Biochemist: What surface does the binder cover on this target, a cinnamoyl-CoA reductase sequence from Caryophyllales?

Structural biologist: Mainly an exposed strand edge, the helix beside it and the loop between them. All structures and changes in binding here are computed, not measured.

Biochemist: The target sequence is: MILNLINGAETYLNAVLPLVHIHDVAEAHIRAFEIPSAHGRYCLVESVVHHSEIVKVLHKLYPTLQLPNKCADDRALAETYQVSKTRAQSLGIDYIPLEVNLTDTVENLKEKKFFIAFKT

The starting minibinder is: SREAAKAVVLADIREYAERARENGLEAPTVASITVRRRPDGDLIISAQFVGSGAVLYILDPDDFAELLRSQ

This is the structural model for those sequences.
């Protein structure tokens, strides 16, 4: 959960996270209703990113966020994996990019008044 | 029923989560499950994860019955 990276934590998990914008999920639901031939299981993932990469992107977007600067363990970083986009593309989904997803997430957390840690 | 559809999808997701943990991956937490029915009778089941991805299932009645039996 992205809040765990921006609430003042000192470390990030050695783990990967599959991400998708909530609007893409809503669009896929609409497309599923409209396309009678659509059938089966659809994994809706724009990207699979390590927490370390999420931190890098958040730093670029919000330089004043207090972000973790080291991994929670000393093991090699967990490997990312791929999720096929072919089935989601068959629904006509044009995924919203990660930077927009993260921006919308942070702004939503601000709007809902969650605690967000900024540098002093 | 709507509750039966949610239970089937949750069981499928639990199996996925167990495999993810065995491989050192972060297991997803379900935030919501939505069930809708297309006019042709097929079920559209959407599971959205907390701050993560989603899975969409579009199942005809035979698929739904088969998924139930696999659990």
């Amino acid at each position: 959960m992205i809040l765990n990276l921006i609430n003042g934590a000192e470390t990030y998990l050695n783990a990967v996270l599959p991400l998708v914008h909530i609007h893409d999920v809503a669009e896929a639901h609409i497309r599923a209703f409209e396309i009678p031939s659509a059938h089966g299981r659809y994994c809706l993932v724009e990207s699979v990113v390590h927490h370390s990469e999420i931190v890098k992107v958040l730093h670029k977007l919000y330089p004043t966020l207090q972000l973790p600067n080291k991994c929670a363990d000393d093991r090699a970083l967990a490997e990312t994996y791929q999720v096929s986009k072919t089935r989601a593309q068959s629904l006509g989904i044009d995924y919203i990019p990660l930077e927009v997803n993260l921006t919308d997430t942070v702004e939503n957390l601000k709007e809902k008044k969650f605690f967000i840690a900024f540098k002093t | 029923s709507r509750e039966a559809a949610k239970a089937v999808v949750l069981a499928d997701i639990r199996e996925y989560a167990e495999r993810a943990r065995e491989n050192g991956l972060e297991a997803p937490t379900v935030a919501s499950i939505t069930v809708r029915r297309r006019p042709d009778g097929d079920l559209i089941i959407s599971a959205q994860f907390v701050g993560s991805g989603a899975v969409l299932y579009i199942l005809d009645p035979d698929d739904f019955a088969e998924l139930l039996r696999s659990q």

In the first trial, is the binder predicted to bind better with L to I at position 25?

Structural biologist: No, about the same. Either hydrophobic side chain rests against target Y81 from this binder loop. The starting sequence remains the working design.

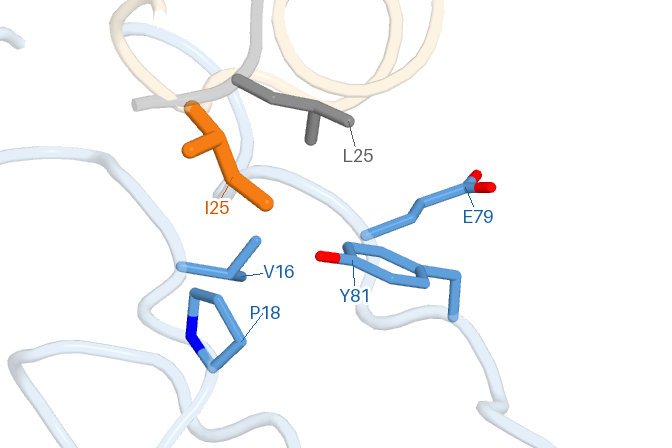
L to I at position 25 near target E79 and Y81, with the old side chain gray, the new one orange and target residues blue. Only one of the repeated predictions is pictured each time, with dashes for its possible hydrogen bonds; the text goes by what most predictions agree on, which may be fewer bonds.

Biochemist: Do R to L at position 37 and R to D at position 38 disrupt the modelled association?

Structural biologist: Yes, it weakens, with no reliable pose. In the binder's first strand, R37 only grazes target F33, but R38 hydrogen-bonds to the backbone of target A32, I35, P36 and A38. Aspartate cannot donate those bonds, a plausible cause, though two residues change together.

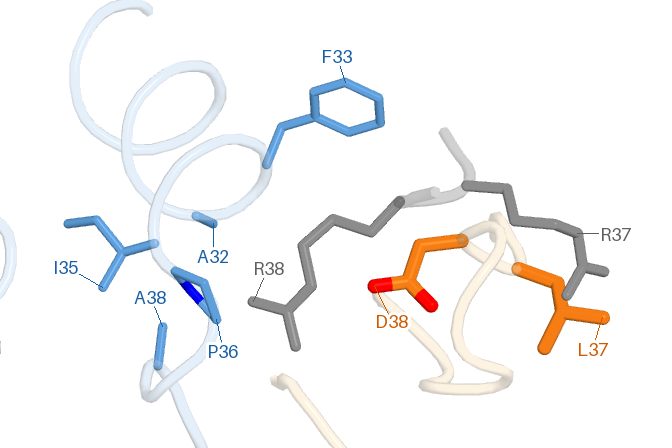
R to D at position 38 and R to L at position 37, with target A32, F33 and P36.

Biochemist: Are G to L at position 51 and A to E at position 54 tolerated without loss of predicted affinity?

Structural biologist: Yes, it is about unchanged, but the binder sits differently. Its loop residue G51 brushed target L17 and L19, while third-strand A54 paired with the backbone of target L44 and touched V25. Neither new residue makes steady contact, so this says little about the original pose. Neither is kept.

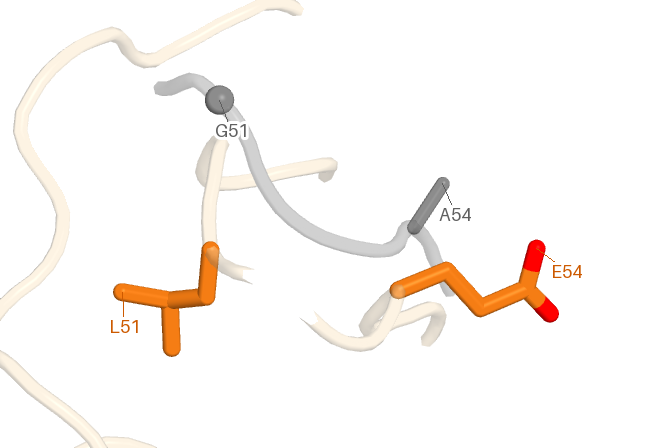
A to E at position 54 and G to L at position 51, with the old binder overlaid on the new pose.

Biochemist: Is binding predicted to improve with R to Y at position 38 and D to Y at position 63?

Structural biologist: No, it is far worse, and no dependable pose emerges. Binder D63, in the second helix, only skimmed target H39. I suspect the lost arginine, whose several hydrogen bonds tyrosine cannot reproduce, but its effect isn't isolated.

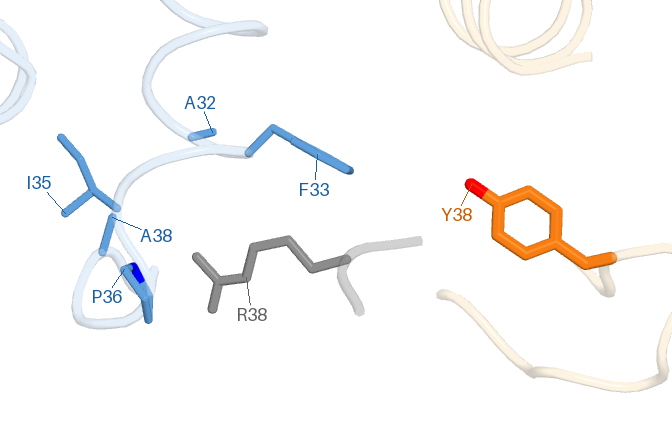
R to Y at position 38, overlaid on the earlier pose, with target A32, F33 and P36.

Biochemist: Do R to V at position 37 and G to A at position 51 disrupt the predicted association?

Structural biologist: Yes, it weakens, and the pose is uncertain. Both original residues hardly touch the target, so contacts don't explain this.

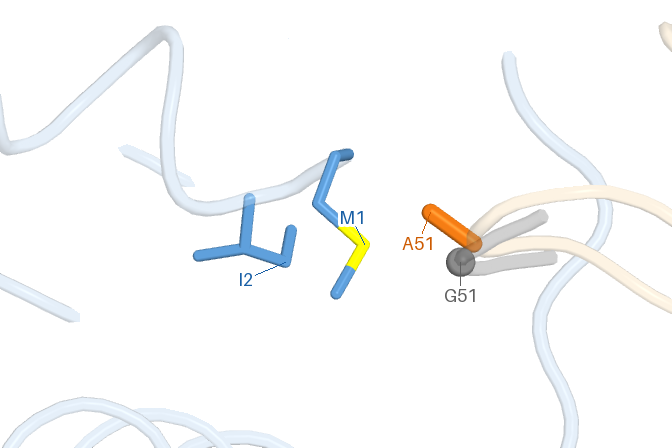
G to A at position 51, with target M1 and I2.

Biochemist: Are L to G at position 25 and V to M at position 55 tolerated without loss of affinity?

Structural biologist: Yes, and predicted affinity even improves greatly. Binder G25 gives up target Y81 and just brushes A15. On the third strand, V55 touched only target R41, whereas the longer, flexible methionine reaches Y42 and C43 too. Binder D12 also gains target R41, and binder L56 gains H29 and Y42. Fuller packing may explain the gain, though neither replacement is tested alone. This becomes the working design.

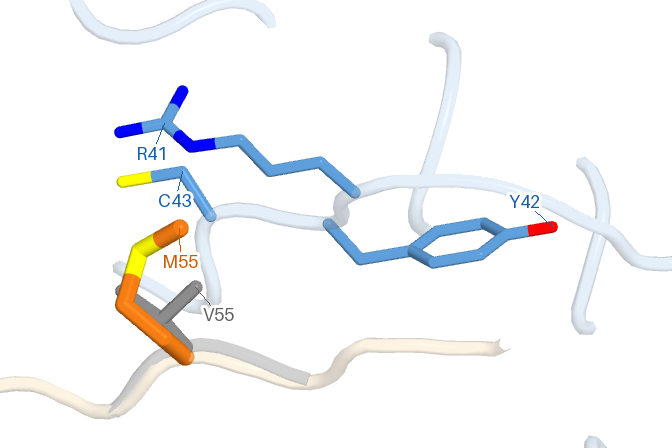
V to M at position 55, with target R41, Y42 and C43.

Biochemist: Does the binder bind better in the model with I to Q at position 58?

Structural biologist: No, far worse. Binder I58, on the third strand, nestles among target A32, A38, H39 and Y42. Glutamine adds a hydrogen bond to the backbone of target G40 but loses A32 and Y42. That bond apparently cannot make up for a close hydrophobic fit.

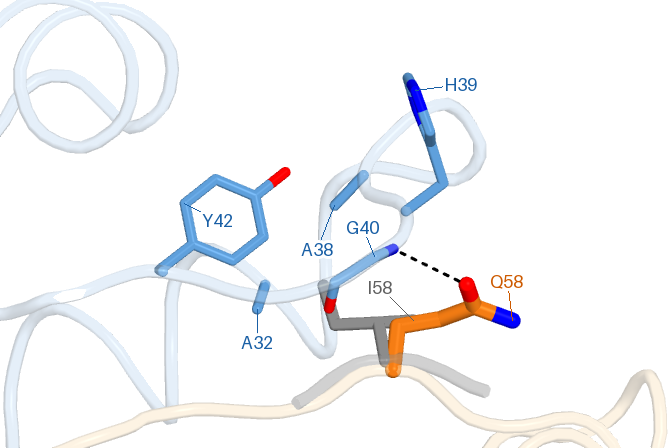
I to Q at position 58, with target A32, A38, H39, G40 and Y42.

Biochemist: Does R to K at position 38 disrupt association?

Structural biologist: Yes, it is predicted to weaken. Lysine keeps the hydrogen bonds to target A32 and I35 but loses those to P36 and A38, and several binder residues leave target H29. Positive charge alone seems insufficient; arginine's broad guanidinium group can reach more backbone oxygens.

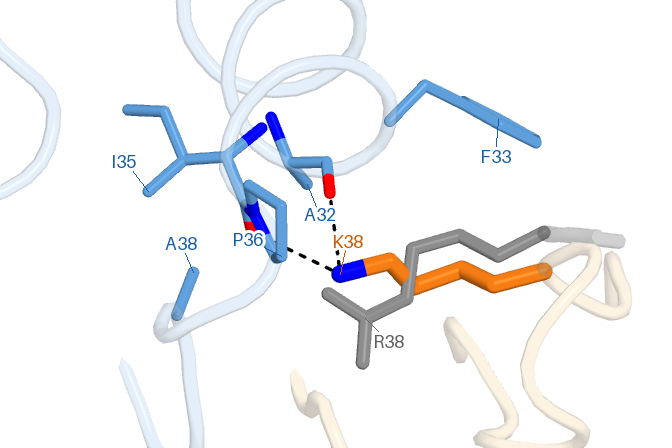
R to K at position 38, with target A32, I35, P36 and A38.

Biochemist: Are E to R at position 26 and Q to Y at position 48 tolerated?

Structural biologist: No, predicted affinity is lost. Binder loop residue 26, previously marginal, now hydrogen-bonds to the backbone of target N14. Second-strand residue 48 trades packing on target V25 for a hydrogen bond with H29. But binder T34, R36 and I44 all lose that histidine, which may outweigh the new bonds.

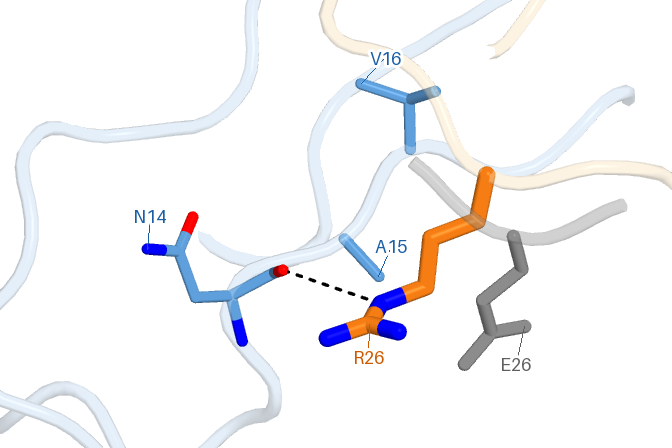
E to R at position 26 near target N14 and A15, with the old binder overlaid on the new pose.

Biochemist: Is binding predicted to be better with S to D at position 46?

Structural biologist: No, about the same. This second-strand serine hardly reaches target V25 and H29. Aspartate hydrogen-bonds to H29, but binder L56 loses contact with it, perhaps an even exchange. The serine stays.

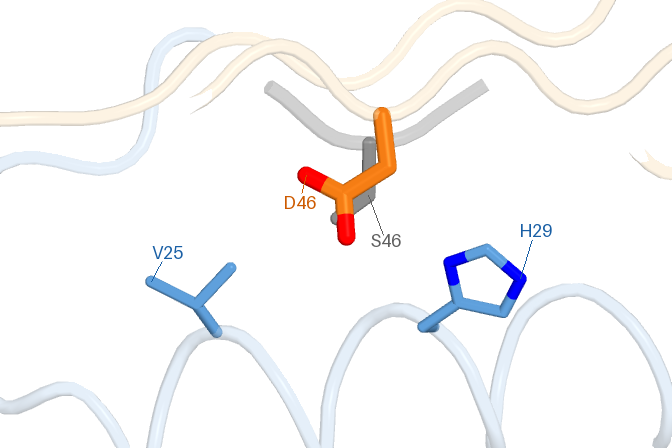
S to D at position 46, with target V25 and H29.

Biochemist: Does I to L at position 58 disrupt the computed association?

Structural biologist: Yes, severely. Leucine touches the same target residues, even adding a hydrogen bond to H39, while binder L56 loses target Y42. Such modest shifts hardly explain the drop. Possibly isoleucine's branching near the backbone suits both the strand and this hollow.

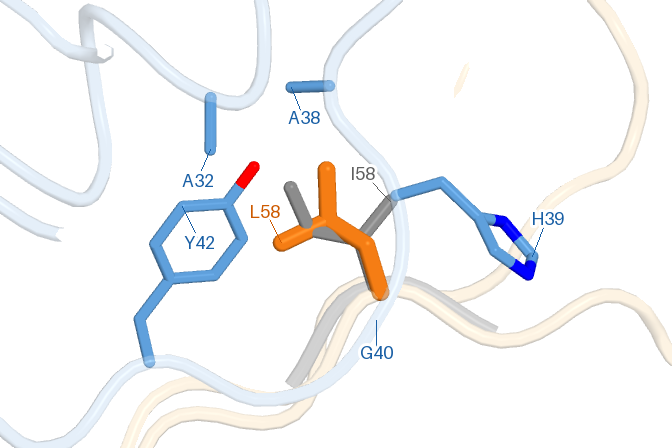
I to L at position 58, with target A32, A38, H39 and Y42.

Biochemist: Are D to H at position 42 and D to E at position 63 tolerated?

Structural biologist: Yes, and modelled affinity even improves. Binder residue 42, in the second strand, only grazes target H39 either way. D63 had no steady contact, but glutamate, one carbon longer, lies against H39 and hydrogen-bonds to it. That reach may help, although the replacements aren't separated. Both enter the working design.

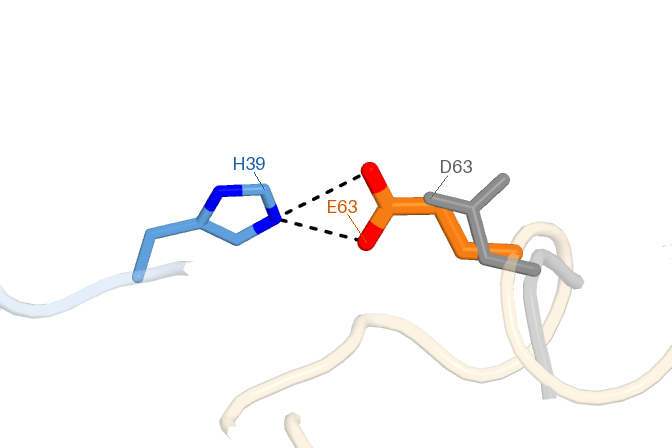
D to E at position 63, with target H39.

Biochemist: Does the model show better binding with I to F at position 58?

Structural biologist: No, far worse, with no trustworthy pose. The rigid ring is probably too bulky for the space isoleucine occupies between target A32 and Y42.

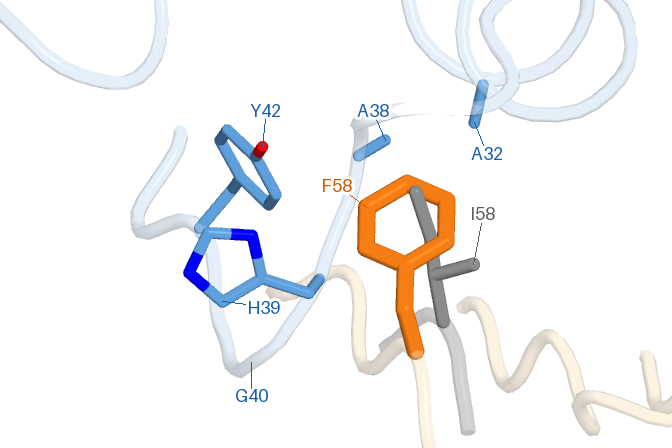
I to F at position 58, with target A32, A38, H39 and Y42.

Biochemist: Do Y to F at position 57 and I to L at position 58 disrupt association?

Structural biologist: Yes, the predicted loss is large. Either ring at binder position 57 lies against target R41, but leucine loses target A32. Since leucine alone was already very costly, it is the likelier cause.

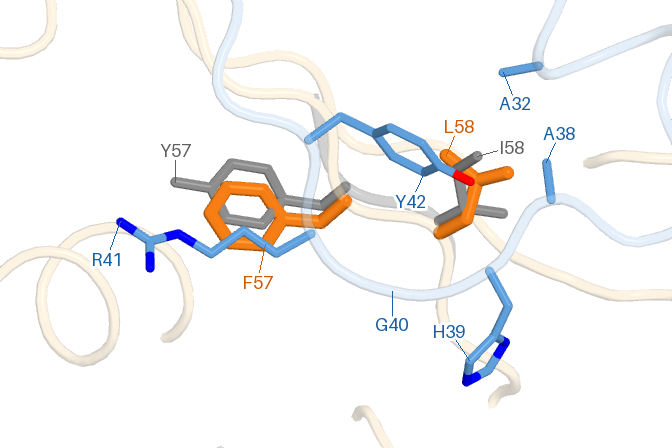
I to L at position 58 and Y to F at position 57, with target A32, R41 and Y42.

Biochemist: Are E to V at position 26 and D to Y at position 40 tolerated?

Structural biologist: No, computed affinity falls sharply. In the binder's loops, residue 26 leaves target L13, and residue 40 loses its faint touch on P36. Binder F49 and S52 gain contacts around target P18, but binder Y16 loses its hydrogen bond to Y81, and T34 and R36 leave H29. That rearrangement may be the cost.

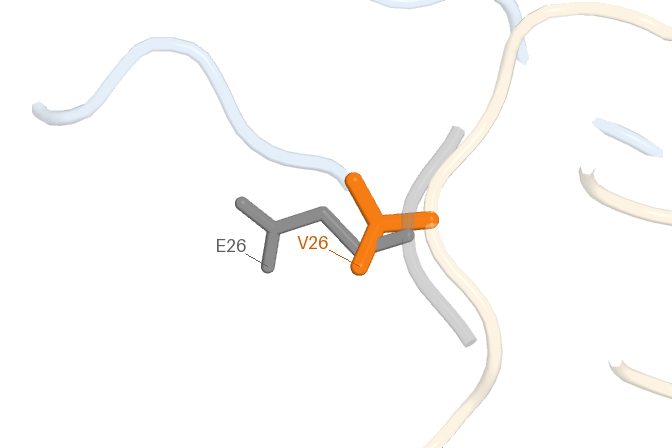
E to V at position 26, with the old binder overlaid on the new pose.

Biochemist: Is the binder expected to bind better with G to F at position 53?

Structural biologist: Yes, better. This third-strand glycine offered only a backbone hydrogen bond to target P18. Phenylalanine keeps it and lays its ring against target P18 and V45, while binder S52 gains a backbone bond with target V20. Covering that hydrophobic patch probably helps, and F53 joins the working design.

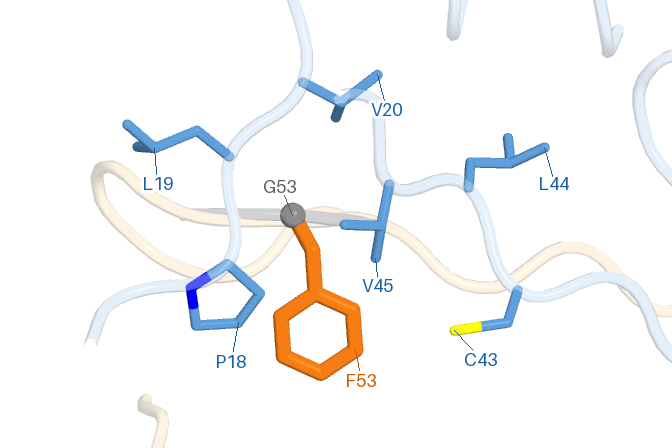
G to F at position 53, with target P18, V20 and V45.

Biochemist: Do E to K at position 26 and I to M at position 44 disrupt association?

Structural biologist: No, predicted association is essentially unaffected. Binder residue 26 only brushes target L13 with either charge. On the second strand, methionine covers target H29, A32 and F33 as isoleucine does, suggesting some latitude in shape. Neither is carried forward.

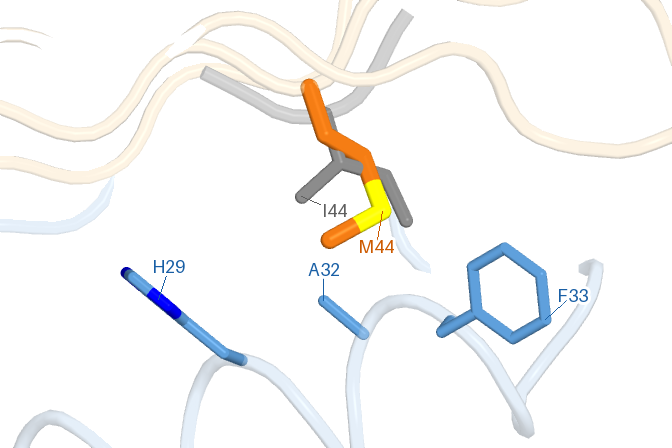
I to M at position 44, with target H29, A32 and F33.

Biochemist: Are R to V at position 38 and F to Y at position 53 tolerated?

Structural biologist: No, affinity is predicted to drop. Tyrosine retains phenylalanine's contacts and adds target C43. Valine still touches target F33 but makes none of arginine's hydrogen bonds, making it the stronger suspect.

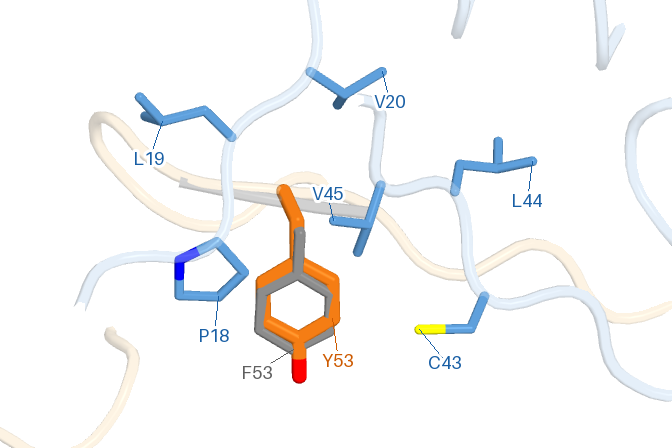
F to Y at position 53, with target P18, C43 and V45.

Biochemist: Is binding predicted to improve with R to E at position 38 and S to E at position 52?

Structural biologist: No, it is far worse. Binder E38 merely grazes target F33, and its negative charge is ill suited to backbone oxygens. Third-strand E52 keeps the backbone bond with target V20 but exchanges a hydrogen bond to P18 for contact with L17. Both may contribute.

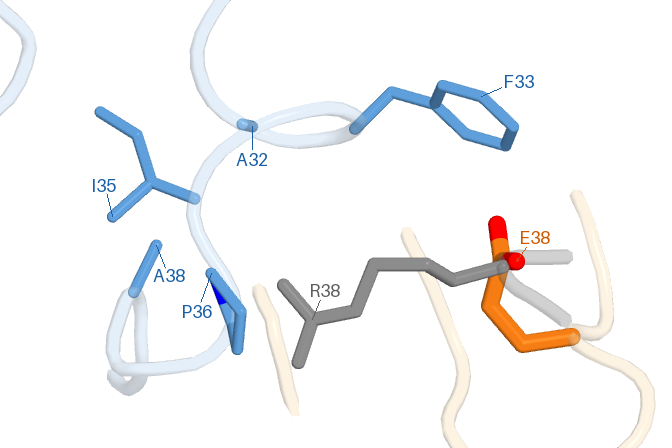
R to E at position 38, with target A32, F33, I35, P36 and A38.

Biochemist: Which design comes out best overall?

Structural biologist: The working design carrying G25, H42, F53, M55 and E63. It is predicted to bind far better than the start, with a confidently modelled interface.

Its sequence is: SREAAKAVVLADIREYAERARENGGEAPTVASITVRRRPDGHLIISAQFVGSFAMLYILDPDEFAELLRSQ

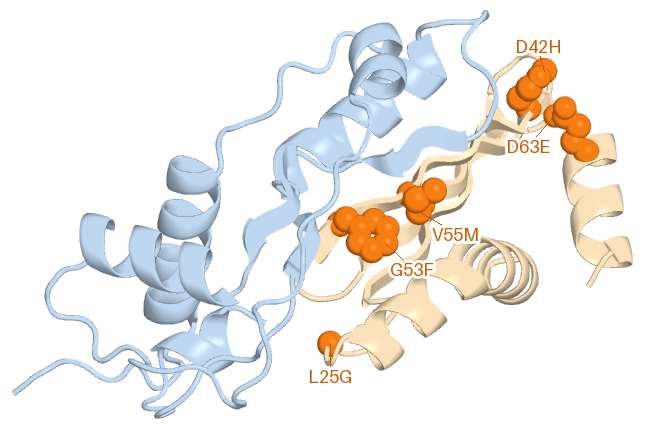
The final complex, with the target pale blue, the binder pale orange and side chains that differ from the start as orange spheres.

Biochemist: What does this target want from a binder?

Structural biologist: The predictions favor a strand whose backbone pairs with target G40, Y42 and L44. Along it, they favor isoleucine at binder position 58 and an aromatic ring at 53 over target P18 and V45. Alongside, arginine at 38 bonds to the backbone where the target helix ends, and a hydrophobic residue at 44 covers that helix. Methionine at 55 and glutamate at 63 also look useful, though each arrived with a second replacement.

They disfavor replacing binder R38 or I58, even with close relatives, and adding hydrogen bonds at the expense of existing packing, particularly around target H29.